# Tuning a nanobody against a bacterial antitoxin

A glutamate juts from a helix of this bacterial addiction module antitoxin, one turn from a tyrosine, offering hydrogen bonds right beside a greasy surface. A nanobody modelled against that patch was the starting point for a series of mutants, each made from the current lead and compared with it.

Target sequence: MTAPSKTFDFQDRDNLLRDPEQASIYLAECLEDGDMELFQEALRNVAKAQIGGVRAVAEQAHLSRENLYRALSKNGKPQLETVSKMLSALGLKFTVTPAHR

Starting nanobody: QLQLVESGGGLVQAGGSLRLSCTASGSTFGMGWFRQGPGKEREFVAYIYVKTGKTYYADSVKGRFTISRDNAKNTLYLQMNSLKSEDTAVYYCAAGEDLQFEFSVWGKGTRVTVSS

Computed backbone of the complex, before any changes:
């Protein structure tokens, strides 16, 4: 549907977050200051936005739904490997760039 | 509670420029400008992510308007250049307090009139 760079559809967050490019920008915004709680909340939102919801993400990531829901809960502390599998299921990957002071 | 206060509206000749400001009283995830022209629906103008500074624009204003933010002053700006009569509207600053793109907080608006 609509490319986010042309029109920002604030009434259709789920559709926006199904676009891997826009999901990556959204997640990067949450990681900019190292706020891991915010990042986890953002990741929940991206997973929920996908067709088939969190269940589909869990299946594609080869994670149980129970473990995924727990990892994404407010008090969850998912391991890096779990986050990496979720990102891969979303069509994303971690990358590391130099920080400028 | 988050409050937004706009300023900078006024009367300007076509081809001219104006800069709108919006001061936020608290933290925001992202901020945007919307406008409502006479007899029209409110429409999106521009948006900025607060931390990374990533920006988005409506097609009708690309190349003419620039959204920016001064994080130290918690103030959003909209630099409007090459103004056209079609830009006549009340301009609203909007924001949400969390990760939703739902804009729950709106300013009172500032009127921009572009005369030919």

Every structure and outcome here was computed from a predicted interface, not measured. Residues are numbered sequentially along each chain, not by an antibody scheme, and all mutations are in the nanobody.

## 1. L99->E and F103->W

L99 nestled among the target's Y26, C30, L38, E41 and A42, while F103 touched its F10. The mutant ranked level with the start, which remained the current lead. E99 kept a backbone hydrogen bond to target Y26 but packed less and faced the like-charged E41. W103 gained a hydrogen bond to the target's F10 backbone, possibly compensating.

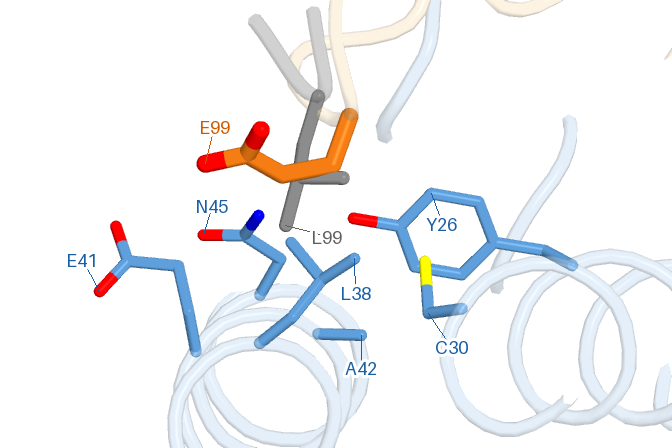
L99->E, with the old side chain gray, the new one orange, and target residues including Y26, L38 and E41 blue. Dashes in these pictures mark polar contacts in a single prediction; the text follows the consensus of the predictions, so the two can differ.

## 2. V50->S, L99->P and F101->L

V50 made a backbone hydrogen bond to target E29, L99 covered the patch around Y26 and L38, and F101 met the target's F10, R13, L16 and Y26. This combination ranked higher and became the current lead. S50 kept the bond, P99 packed less, and L101 traded target L16 for L17. The binder's D98 and Q100 newly reached target L38 and E41, respectively, which may have helped.

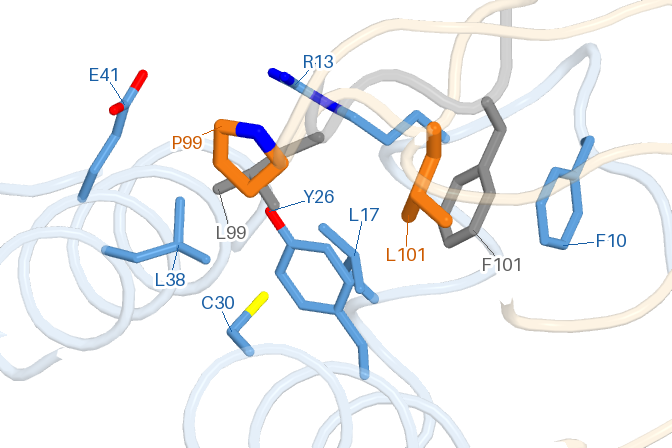
L99->P and F101->L beside target R13, L17, Y26 and L38.

## 3. F29->Y and F103->Y

F29 lay against the target's Y26, E29 and C30, and F103 had begun beside its F10. The pair scored far below the current lead. Y29 only grazed the target, and Y103 moved to target F8. An added hydroxyl may fit poorly at position 29, though neither mutation was tested alone.

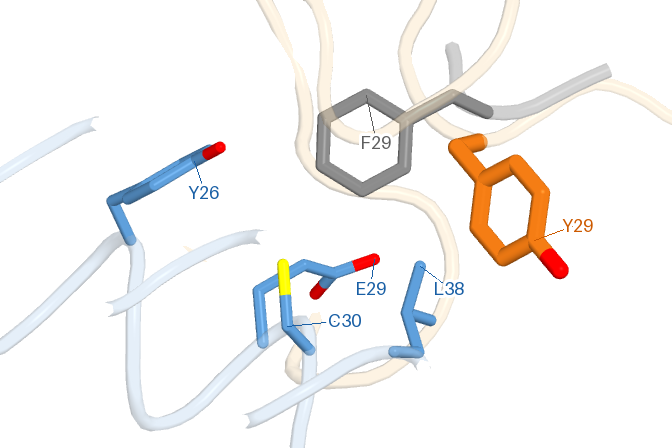
F29->Y with target Y26, E29, C30 and L38.

## 4. G53->S and E102->S

G53 skimmed target E29, and E102 formed a salt bridge with target R13. The ranking hardly moved, so the current lead stayed. S53 remained peripheral and S102 had no lasting contact, suggesting that this salt bridge contributed little.

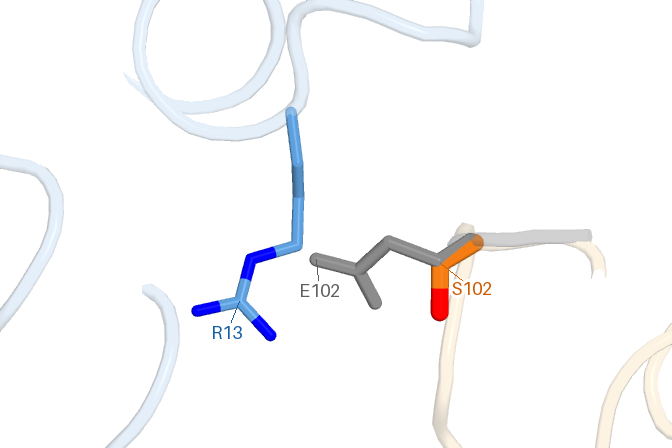
E102->S next to target R13.

## 5. G30->A and P99->L

G30 had no regular partner, while P99 rested on the target's L38 and E41. By the model, this mutant was more likely to bind, and both mutations were carried forward. The restored leucine again packed against target Y26, C30 and A42 as well, and binder Y47 gained a hydrogen bond to target Q22. Fuller hydrophobic packing is a plausible reason, although A30, still out of steady contact, could have shaped its loop.

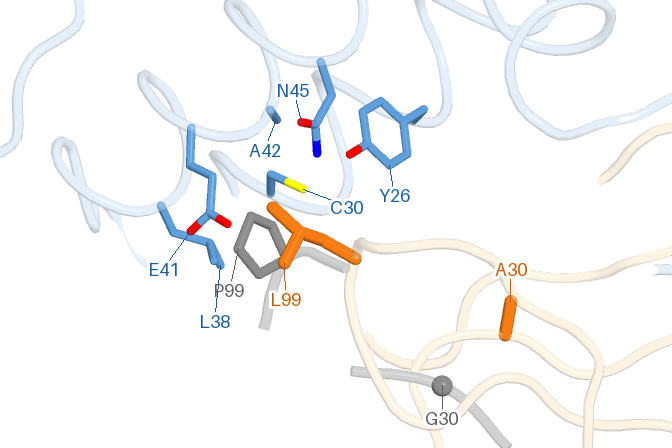
P99->L and G30->A, with target Y26, C30, L38 and A42.

## 6. F29->Y and L101->R

F29 sat on the target's Y26, E29 and C30, and L101 on its R13, L16 and Y26. The change was computed to be strongly unfavorable. The nanobody shifted, Y29 lost target Y26, and R101 merely brushed F10. Arginine probably suited neither the greasy surface nor the positive charge of target R13.

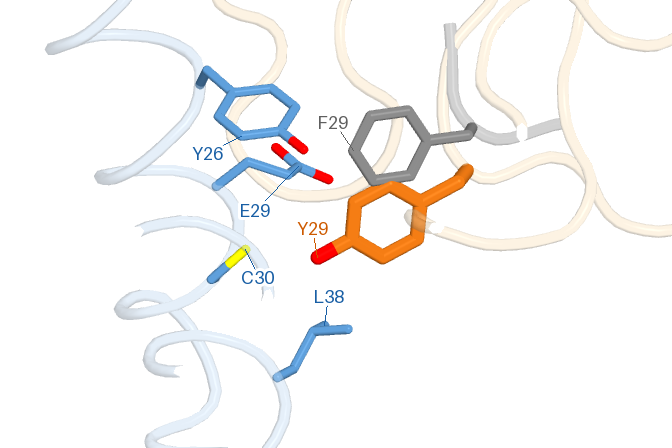
F29->Y facing target Y26, E29 and C30.

## 7. Y49->P and K51->E

Y49 covered the target's I25, Y26 and E29, while K51 touched E29 and E32 and paired with D33. This mutant ranked far lower and could not be placed reliably on the target. Proline removed an aromatic ring and may have distorted the strand, while glutamate likely brought repulsion at an acidic patch.

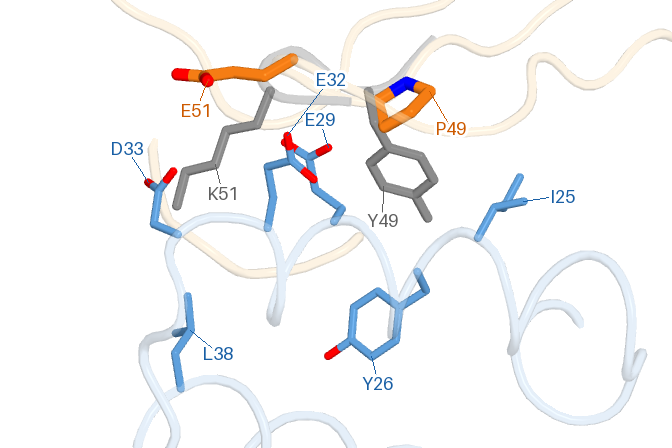
K51->E and Y49->P laid onto the earlier design's pose, near target I25, Y26, E29 and D33.

## 8. T52->W and F103->E

T52 hydrogen bonded to target E29 and touched E32, whereas F103 had no consistent contact in the current lead. The model made this mutant much less likely to bind. W52 spread over target I25 and A28 but lost the side-chain bond to E29, and E103 found no partner. The nanobody moved, pulling its F34 and F44 off target F10, perhaps to accommodate tryptophan's bulk.

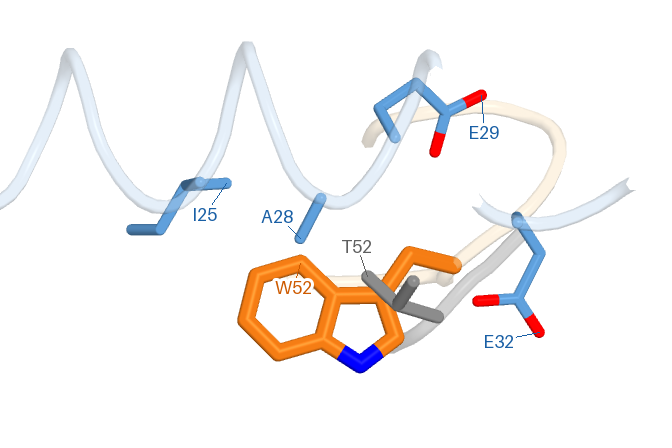
T52->W among target I25, A28, E29 and E32.

## 9. K54->L and G96->A

K54 leaned on the target's I25 and A28, and G96 had no stable contact. The mutant scored above the current lead and replaced it. L54 touched only target I25, and A96 still lacked a partner, so the contacts do not explain the gain. Leucine may simply suit that nonpolar spot better than lysine.

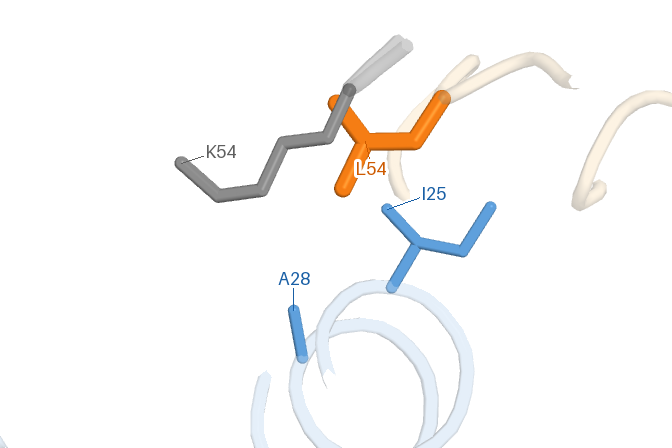
K54->L beside target I25 and A28.

## 10. Y47->W, S50->R and Y56->D

Y47 touched the target's L16 and I25 and hydrogen bonded to Q22. S50 made a backbone bond to target E29, and Y56 bonded to D19 while resting on E21 and Q22. Together the mutations ranked lower. R50 kept its bond, but W47 left target Q22 and I25, and D56 held only Q22. Losing the tyrosines' blend of packing and hydrogen bonding probably hurt.

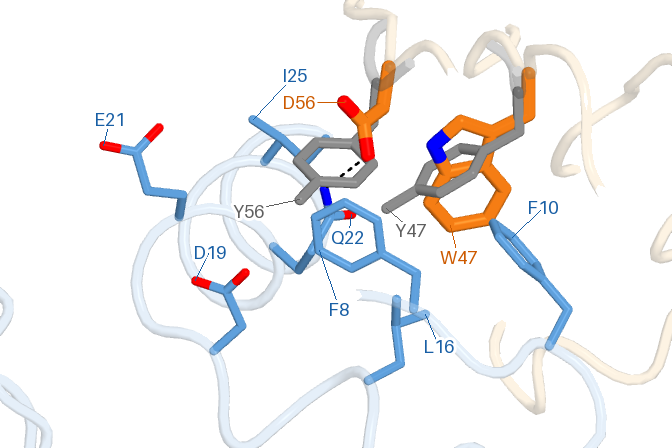
Y47->W and Y56->D with target F10, L16, D19 and Q22.

## 11. F29->Y and L99->V

F29 and L99 both pressed on the target's Y26 and C30, with L99 extending to L38, E41 and A42. The result scored far below the current lead. Y29 kept its partners, but V99 lost target C30, and binder S50 lost its bond to E29. These modest changes do not fully explain the drop, though F29->Y had now appeared in three steep falls.

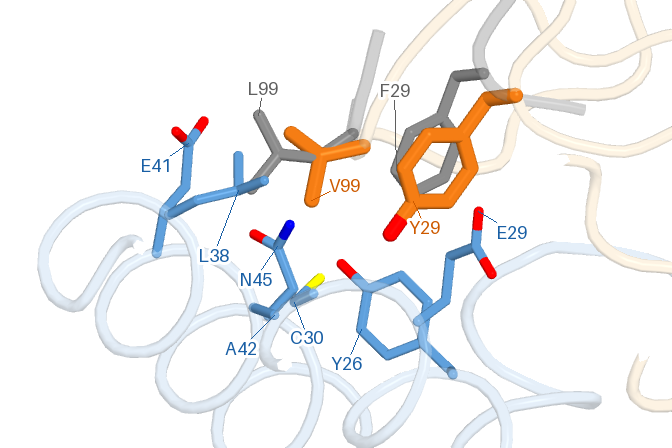
L99->V and F29->Y against target Y26, E29, C30 and L38.

## 12. Y49->R, T52->R and L99->Y

Y49 lay across target I25, Y26 and E29, T52 bonded to E29, and L99 fitted between Y26 and L38. This trio was computed to be highly unfavorable. No dependable binding arrangement emerged. Tyrosine may have been too large at position 99, and the arginines, despite nearby target acids, may have lacked the necessary shape.

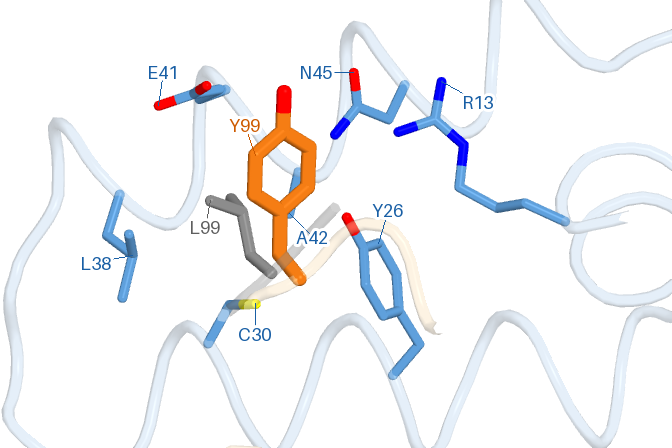
L99->Y laid onto the earlier design's pose, among target Y26, C30, L38 and A42.

## 13. F29->R, Y47->S and S50->N

F29 touched the target's Y26, E29 and C30, Y47 its L16, Q22 and I25, and S50 its E29. Binding became much less likely, by the model. In a shifted arrangement, R29 formed a salt bridge with target D33, while S47 and N50 scarcely reached the surface. The new charge pair apparently could not replace the lost aromatic packing.

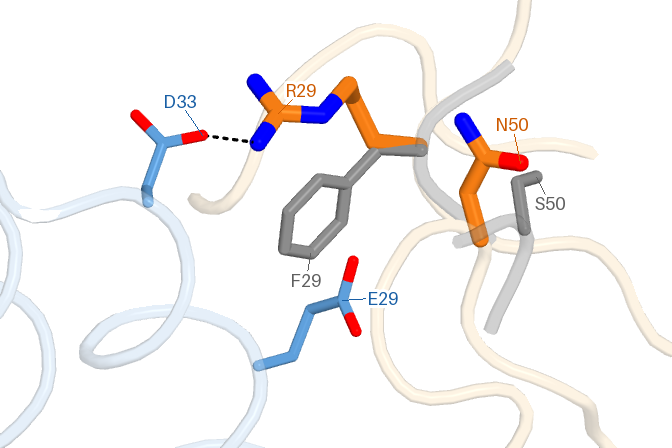
F29->R and S50->N near target E29 and D33, with the old binder laid onto the new pose.

## 14. K51->R, L99->P and L101->F

K51 paired with target D33, while L99 and L101 flanked target Y26. The mutant ranked below the current lead. R51 preserved the salt bridge, but P99 packed only against target L38, and F101 only against L16. Thinner packing around Y26 seems the likelier cause, although proline had been tolerated alongside L101 in mutant 2.

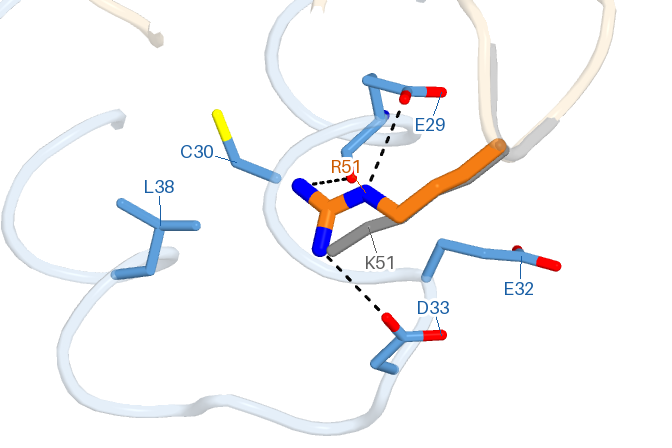
K51->R near target E29, E32 and D33, with the old binder laid onto the new pose.

## 15. T55->L, Y56->H and L101->Y

T55 grazed target I25, Y56 engaged D19, E21 and Q22, and L101 met R13, L16 and Y26. These mutations were computed to be unfavorable. L55 stayed marginal, H56 bonded to target Q22 instead of D19, and Y101 lost Y26. Binder Y47 also shed packing, so the cost may have been spread across several positions.

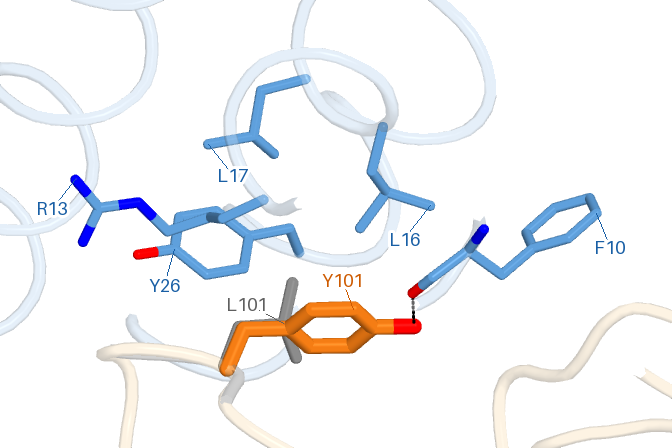
L101->Y with target R13, L16 and Y26.

## 16. T52->N and Y56->V

T52 hydrogen bonded to target E29, and Y56 to target D19. The pair scored below the current lead. N52 kept the E29 bonds and added one to the target's I25 backbone, but V56 reached only Q22. The nanobody shifted and its Y47 left target Q22 and I25, losses that likely outweighed the extra bond.

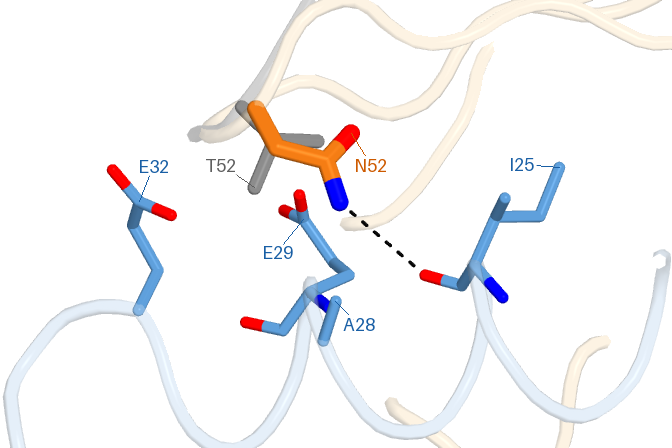
T52->N beside target I25, A28, E29 and E32.

## What this target wants from a binder

Mutant 9 was the best design overall and ranked far higher than the start. It carried G30->A, V50->S, K54->L, G96->A and F101->L, and its interface was predicted with confidence.

Final nanobody: QLQLVESGGGLVQAGGSLRLSCTASGSTFAMGWFRQGPGKEREFVAYIYSKTGLTYYADSVKGRFTISRDNAKNTLYLQMNSLKSEDTAVYYCAAAEDLQLEFSVWGKGTRVTVSS

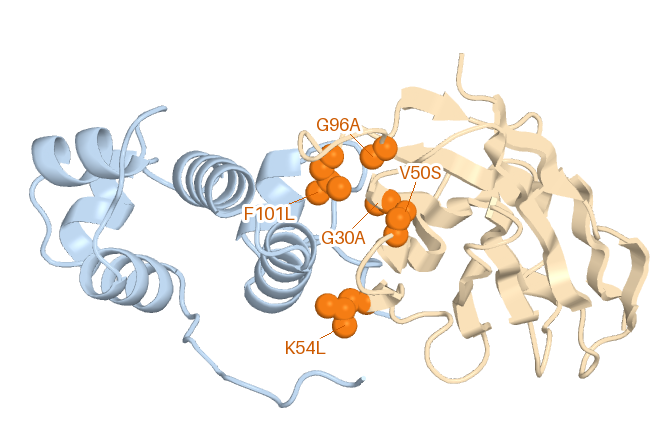
The final complex, with the target pale blue, the binder pale orange, and side chains that differ from the start as orange spheres.

The predictions favored hydrophobic packing around the target's Y26, supplied by phenylalanine at binder position 29, tyrosine at 49, and leucines at 99 and 101. Next to it, target E29 took backbone hydrogen bonds from binder positions 50 to 52 and a side-chain bond from the small, polar T52, while a positive residue at 51 paired with target D33.

Tyrosines at binder positions 47 and 56 combined packing with hydrogen bonds to target Q22 and D19. The binder's L54 covered target I25, and its F34, F44 and F103 met the target's loop residues F8 and F10.

The predictions disfavored designs with a hydroxyl or charge at 29, arginine at 101, bulky residues at 52, an acid at 51, or replacements for the tyrosines at 47, 49 and 56. Because the mutations came in groups, each preference is an inference, but together they favor preserving the close fit around target Y26 and E29 over adding an isolated salt bridge or hydrogen bond.